A glutamate on a helix of the target, a glutaredoxin family protein from Bacillaceae, sits where the heavy chain (HC) and light chain (LC) of an antibody Fv converge.

Target sequence: MNIVVYSHSNCIYCNHQKQWMEENNIEFQEKDIKNDQESYMEFLKIKAPGTPFTIIKTKKTEHQIIGFNKEQLTKLLLQPNRMEQ

Starting Fv: VH: EVQLVESGGGLVKPGGSLKLSCAASGFIFSRFYMSWVRQSPEKRLEWVAEVDRDGDEKYYPDTLTGRFTISRDNAKNTLYLEMTSLRSEDTAMYYCASGRYHFRYWGQGTLVTVSA VL: DIVMTQSPSSLAVSVGEKVTMSCRSSQSLFYESIQVERLAWFQQKPGQSPKMLIYWASKRASGVPDRFTGSGSGTDFTLTISSVQAEDLAVYYCKQSLNGYTFGGGTKLEIK

Predicted structure:
Amino acid sequence: MNIVVYSHSNCIYCNHQKQWMEENNIEFQEKDIKNDQESYMEFLKIKAPGTPFTIIKTKKTEHQIIGFNKEQLTKLLLQPNRMEQ
Amino acid sequence: EVQLVESGGGLVKPGGSLKLSCAASGFIFSRFYMSWVRQSPEKRLEWVAEVDRDGDEKYYPDTLTGRFTISRDNAKNTLYLEMTSLRSEDTAMYYCASGRYHFRYWGQGTLVTVSA
Amino acid sequence: DIVMTQSPSSLAVSVGEKVTMSCRSSQSLFYESIQVERLAWFQQKPGQSPKMLIYWASKRASGVPDRFTGSGSGTDFTLTISSVQAEDLAVYYCKQSLNGYTFGGGTKLEIK
Repeated sequence: MNIVVYSHSNCIYCNHQKQWMEENNIEFQEKDIKNDQESYMEFLKIKAPGTPFTIIKTKKTEHQIIGFNKEQLTKLLLQPNRMEQ
Repeated sequence: EVQLVESGGGLVKPGGSLKLSCAASGFIFSRFYMSWVRQSPEKRLEWVAEVDRDGDEKYYPDTLTGRFTISRDNAKNTLYLEMTSLRSEDTAMYYCASGRYHFRYWGQGTLVTVSA
Repeated sequence: DIVMTQSPSSLAVSVGEKVTMSCRSSQSLFYESIQVERLAWFQQKPGQSPKMLIYWASKRASGVPDRFTGSGSGTDFTLTISSVQAEDLAVYYCKQSLNGYTFGGGTKLEIK
């Protein structure tokens, strides 16, 4: 499972999501769209509507989550049956 | 109920080697970074090693690099610490701990004594 | 390397008294990416392994009584026990997790 979060430090909901992910032992790659030009260009290319924007890739599926959607993230990341890779 | 149970401690002579084990249960072992933390007879706590979820990336304090090797077997829910070239200052209680940054779960420890 | 310094090394109080203990780091523990302090407090009762009390400088771990309060930022941090209980007899350690992990030397709390 690979998890990428497009974010920046001035985004309050980004900070809340990243804190929630750390509390729940969820590892992710942050892509800082404010301080990293390559991450910003990726963010534009994928036409993400805003931050936080989370991409969850498994061997079988890809999920794109707009905003800090705790309910959806819990379903995808904390459910017992999500041992898929 | 989360349990971490260390084993493999004992008395060894300086220059010797020892391999510690930590058996995990009550949580999904493969989702957690795992660490070893030791406590000296003077009660000083020192982080010794960390391994990522898959066992691919391993981290050590600069002062211990080269003598200790952390590893894991996710099929057996077991963490390991291989220690070589042991010195008297390595005498300590060795704990396994789970979680990145936070050390959420701890075992009871296994005692390693390095003495001539 | 980040050095962690705790004071006092020990103290003794009566049940019901307020205690404070200090932890200082050689550099700021603020982690801007998620806006947290990379500082935690652990309690180790006699004959037991350490137990996390506080993370992110001020957030109580699950099941930790309200009498335990963490505060501070940057390089200066405090653990406060508002009304000490007999079961609080322990050594208290702070730990940084900004760059590797480093524990302070501990503060031993004794009950008179």

Every structure and outcome here is a computer prediction, and none comes from an experiment. Binder residues are marked HC or LC and numbered sequentially along each chain; unmarked residues belong to the target.

That glutamate, E22, forms a salt bridge with LC R38, hydrogen bonds with HC H102 and LC W56, and rests against HC Y101. Its neighbor E23 pairs with LC K59, while E27, in a loop, pairs with HC R53 and HC R100. Each mutant is built from and compared with the best design so far, called the parent sequence.

## Mutant 1: LC E32D

If the binder takes on LC E32D, its engagement with the target will likely be preserved. This CDR-L1 residue only grazes S9 with either acid, so shortening it has little to disturb. The parent sequence stays.

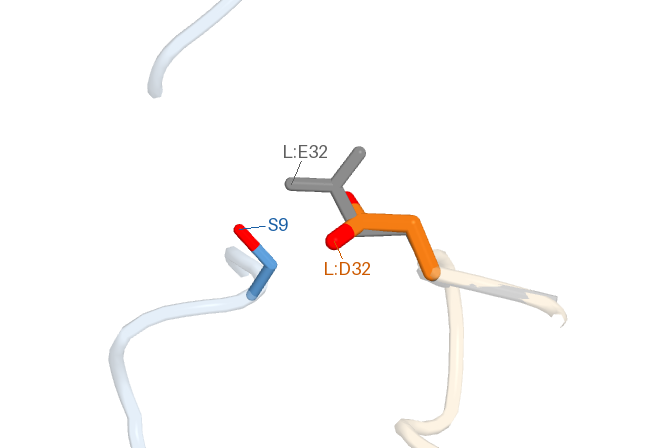
LC E32D beside S9, with the old side chain in gray, the new one in orange and the target in blue. Dashes in these pictures mark polar contacts in a single prediction; the text follows the consensus of the predictions, so the two can differ.

## Mutant 2: HC R53Y + HC R100Q + LC R38N + LC K59N

The predicted outcome of HC R53Y + HC R100Q + LC R38N + LC K59N is a large loss of binding. Neutral residues replace the basic partners of E27, E22 and E23, and no reliable complex emerges. Charge pairing probably matters on this acidic surface, though the individual bridges cannot be weighed here.

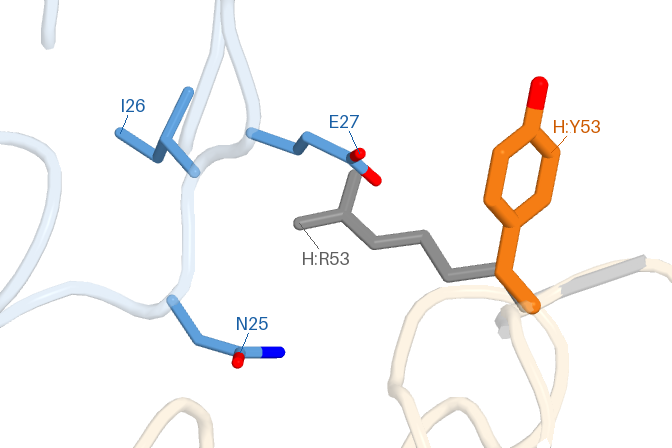
HC R53Y, laid onto the parent's pose, near N25, I26 and E27.

## Mutant 3: HC Y33N

For HC Y33N, the computed binding verdict is steady. The CDR-H1 tyrosine lies against E27 and hydrogen bonds to it, whereas asparagine only brushes N25 and E27. The tyrosine's contacts appear dispensable, but without a gain the mutation is not kept.

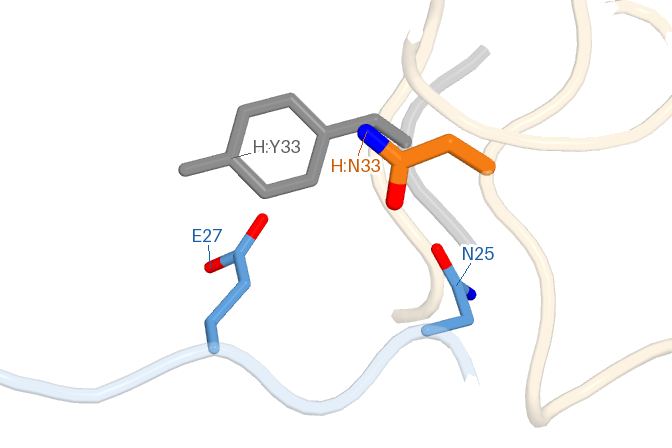
HC Y33N with N25 and E27.

## Mutant 4: HC S30A + LC R38W

With HC S30A + LC R38W, engagement is expected to be severely impaired. HC S30 has no lasting target contact, while LC R38 bridges to E22. The mutant cannot be placed with confidence. Trading that charge for a bulky ring is the likelier cause, although the mutations are not separated.

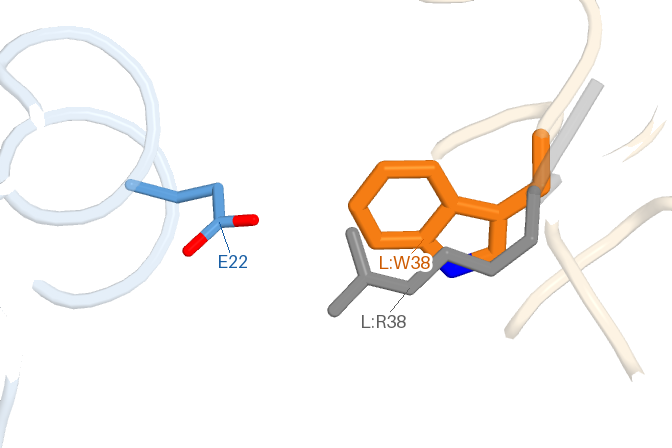
LC R38W with E22.

## Mutant 5: LC I34Y

The modelled outcome of LC I34Y is a gain in binding. In CDR-L1, isoleucine packs against K18 and Q19, and its backbone hydrogen bonds to Q19. Tyrosine keeps these contacts, extends the packing to N15, E22 and E30, and hydrogen bonds to E22. Nearby, LC Y31 gains a hydrogen bond to E30, as does LC S33 to K18.

A larger ring with a polar tip seems to suit this polar stretch of helix and strand. The mutant becomes the parent sequence.

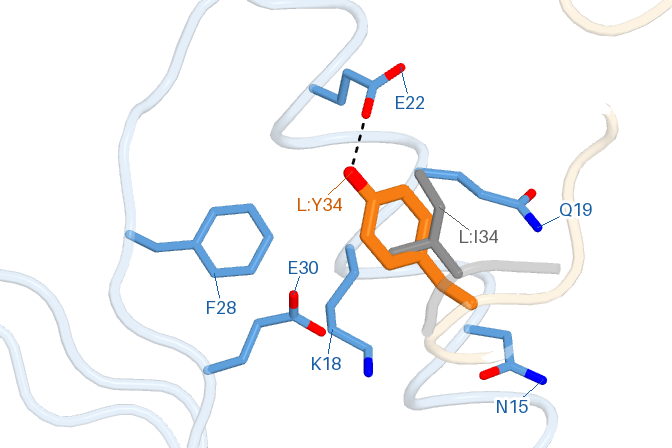
LC I34Y among N15, K18, Q19, E22, F28 and E30.

## Mutant 6: HC R104L + LC V36N

For HC R104L + LC V36N, predicted binding is much worse. In the parent, HC R104 of CDR-H3 only skims E23, and LC V36 rests on Q19. The mutant has no dependable binding mode, which could reflect the lost charge, the lost nonpolar packing or both.

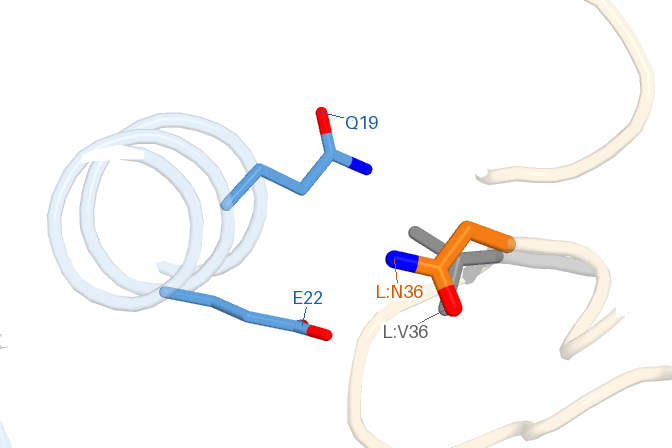
LC V36N with Q19 and E22.

## Mutant 7: HC R104N + LC Q35K

If the binder takes on HC R104N + LC Q35K, its engagement will likely be greatly impaired. Both original residues are peripheral, HC R104 at E23 and LC Q35 at S9, N15 and Q19, so their contacts do not explain why the complex becomes uncertain. Suspicion falls on the arginine, also removed in the previous mutant.

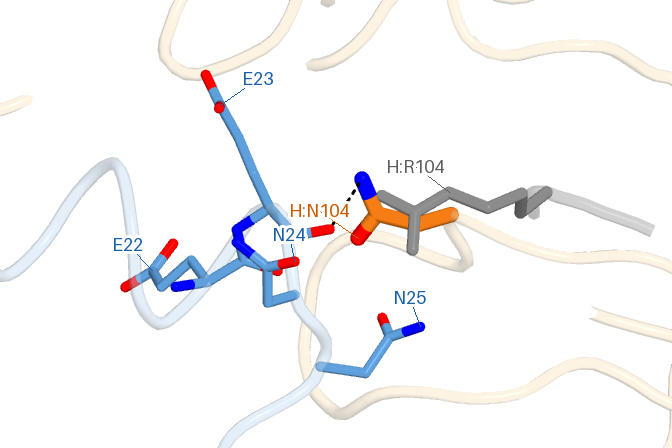
HC R104N near E22, E23, N24 and N25.

## Mutant 8: LC K59T

The computed outcome of LC K59T is a loss of binding. The CDR-L2 lysine forms a salt bridge with E23, which the short, neutral threonine hardly reaches. Because the mutation comes alone, it is good evidence that a long, positive side chain helps here.

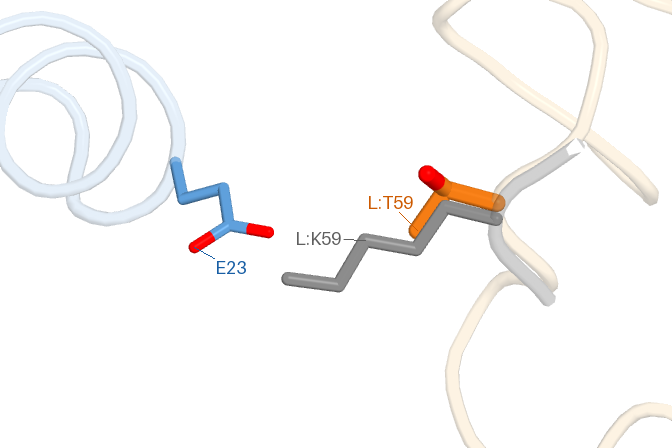
LC K59T with E23.

## Mutant 9: HC Y101N + LC K59N

The predicted binding verdict on HC Y101N + LC K59N is sharply worsened. The CDR-H3 ring against E22 and the charge facing E23 both go, leaving no convincing complex. The drop exceeds that of LC K59T, hinting that the ring contributes, though the lysine's replacement also differs.

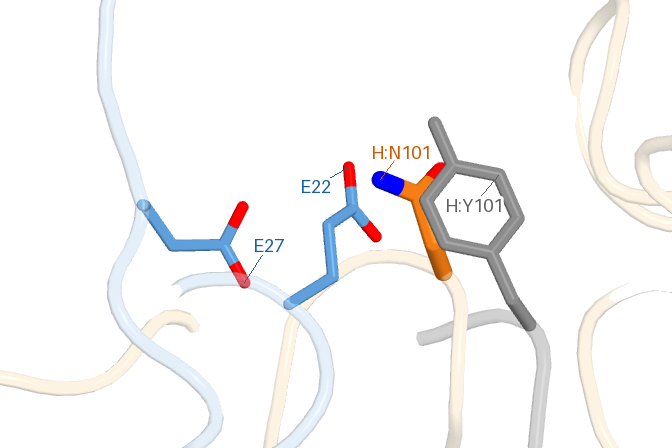
HC Y101N with E22 and E27.

## Mutant 10: HC D52N

With HC D52N, engagement is expected to be preserved. Neither side chain at this CDR-H2 position holds a target contact. Elsewhere, LC Y34 picks up packing against F28 but gives up its packing against N15 and its hydrogen bond to E22. The parent sequence is unchanged.

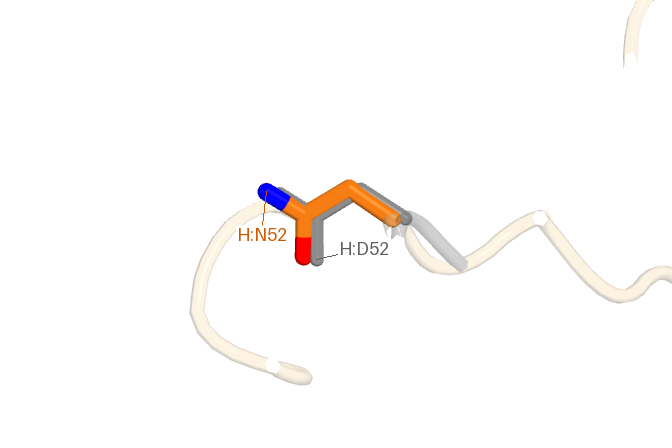
HC D52N, with no target residue close enough to draw.

## Mutant 11: HC F32Y + HC Y101K + LC Y34R + LC R38L

The modelled outcome of HC F32Y + HC Y101K + LC Y34R + LC R38L is a steep loss of binding. HC F32 normally lies against N25, and the other original residues all meet E22. The mutant finds no settled position despite its new lysine and arginine, suggesting that E22 needs well-placed partners as well as nearby positive charge.

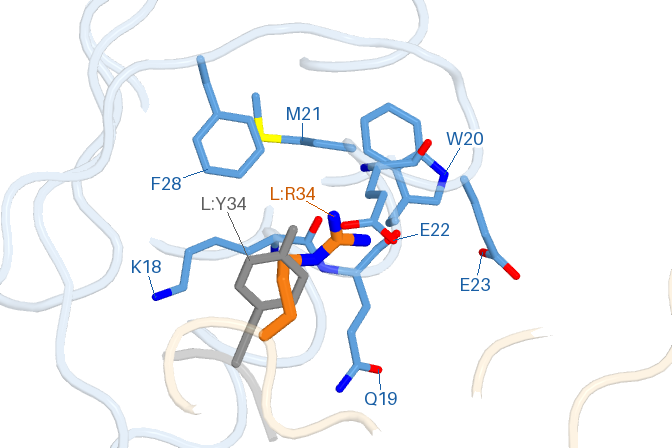
LC Y34R, laid onto the parent's pose, near residues including K18, Q19, E22 and F28.

## Mutant 12: HC R31V + HC Y101K

For HC R31V + HC Y101K, computed binding is far worse. HC R31 hydrogen bonds to N25 through its backbone, which valine could in principle still do, whereas lysine cannot reproduce the ring of HC Y101 against E22. The ring is the stronger suspect, but there is no trustworthy structure to confirm this.

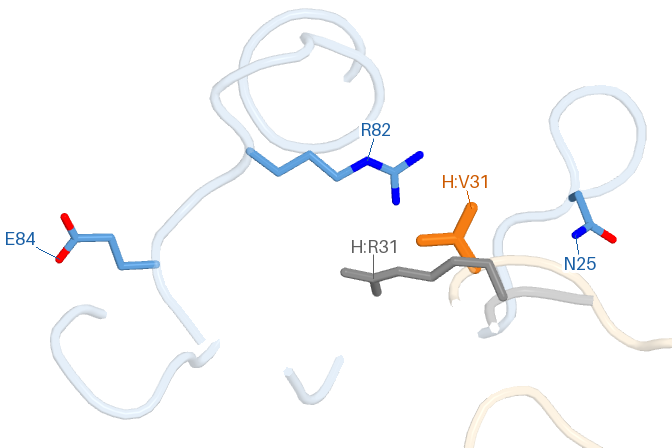
HC R31V with N25, R82 and E84.

## Mutant 13: HC R31N + HC D52N + HC G99D + LC Q35K

If the binder takes on HC R31N + HC D52N + HC G99D + LC Q35K, its engagement is predicted to be enhanced. HC N31 keeps the backbone hydrogen bond to N25, HC N52 still has no stable contact, and HC D99 grazes N25 as glycine does. LC K35 adds N10 to its faint contacts, and LC Y34 gains packing against F28.

These small shifts do not clearly explain the gain, and no single mutation earns the credit. All four enter the parent sequence. That LC Q35K is tolerated here points further toward HC R104N as the problem in mutant 7.

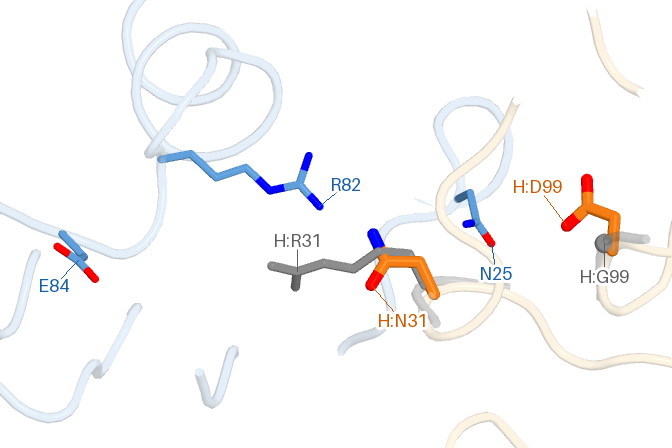
HC R31N + HC G99D with N25, R82 and E84.

## Mutant 14: HC Y33M + HC D54N

The predicted outcome of HC Y33M + HC D54N is a gain in binding. Methionine gives up the tyrosine's hydrogen bond to E27, and neither new residue holds a target contact, but HC F32 now packs against M83. The benefit may be indirect, through a shift in CDR-H1 or less negative charge facing an acidic site. Both mutations join the parent sequence.

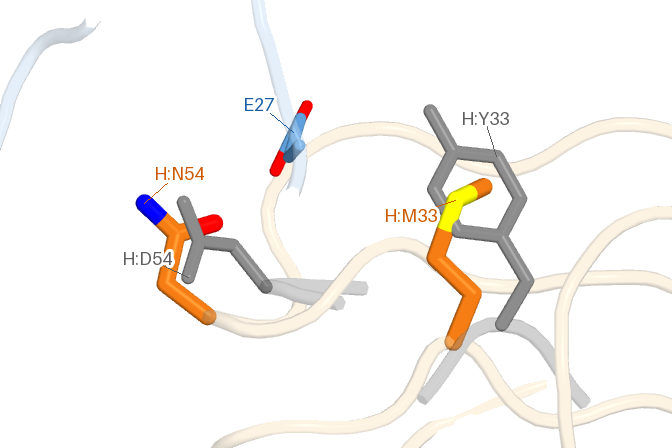
HC Y33M + HC D54N with E27.

## Mutant 15: LC R38S

The modelled binding verdict on LC R38S is greatly worsened. Serine has neither the reach nor the charge to bridge to E22, and the Fv can no longer be placed reliably. This mutant isolates a position previously changed only alongside others, and losing the bridge could account for those drops too.

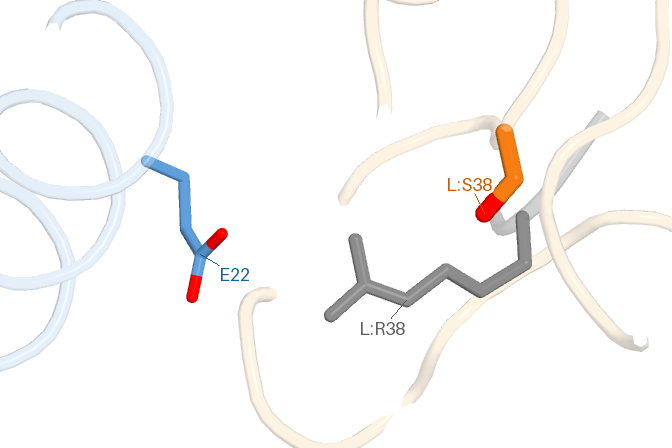
LC R38S with E22.

## Mutant 16: HC N31Y + HC Y101P + HC Y105N + LC Y55L

With HC N31Y + HC Y101P + HC Y105N + LC Y55L, engagement is expected to be badly impaired. In the parent, HC N31 bonds to N25 through its backbone, HC Y101 covers E22, and HC Y105 brushes M83 and E84. The framework residue LC Y55 packs against E23 and hydrogen bonds to it. No credible complex remains, perhaps because rings are stripped from both glutamates or because proline distorts CDR-H3.

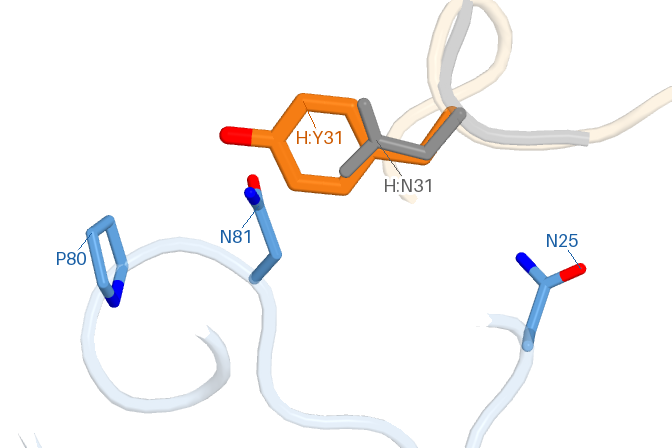
HC N31Y, laid onto the parent's pose, near N25, P80 and N81.

## What the target wants

The best design is mutant 14, which carries LC I34Y + LC Q35K + HC R31N + HC Y33M + HC D52N + HC D54N + HC G99D. It is predicted to bind far better than the starting Fv, with a confidently modelled interface.

Final Fv: VH: EVQLVESGGGLVKPGGSLKLSCAASGFIFSNFMMSWVRQSPEKRLEWVAEVNRNGDEKYYPDTLTGRFTISRDNAKNTLYLEMTSLRSEDTAMYYCASDRYHFRYWGQGTLVTVSA VL: DIVMTQSPSSLAVSVGEKVTMSCRSSQSLFYESYKVERLAWFQQKPGQSPKMLIYWASKRASGVPDRFTGSGSGTDFTLTISSVQAEDLAVYYCKQSLNGYTFGGGTKLEIK

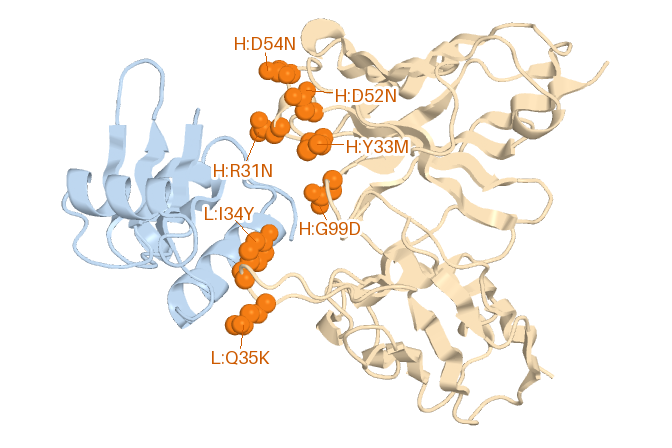
The final complex, with the target in pale blue, the binder in pale orange and side chains that differ from the start as orange spheres.

The predictions favor long, positive side chains opposite the helical glutamates: above all arginine at LC 38 for E22, then lysine at LC 59 for E23. They also favor tyrosine at LC 34, where it combines broad packing with a hydrogen bond to E22. HC Y101 and HC R104 look worth keeping, though that evidence comes only from combined mutations. HC H102, LC Y55 and LC W56 supply further rings and hydrogen bonds around the glutamates, but none is tested alone.

There is more freedom at LC 32, HC 33 and HC 52, and HC 31, which makes contact through its backbone, accepts asparagine. The changes to avoid are those that neutralize the partners of E22 and E23 and, probably, those that remove the aromatic rings around them.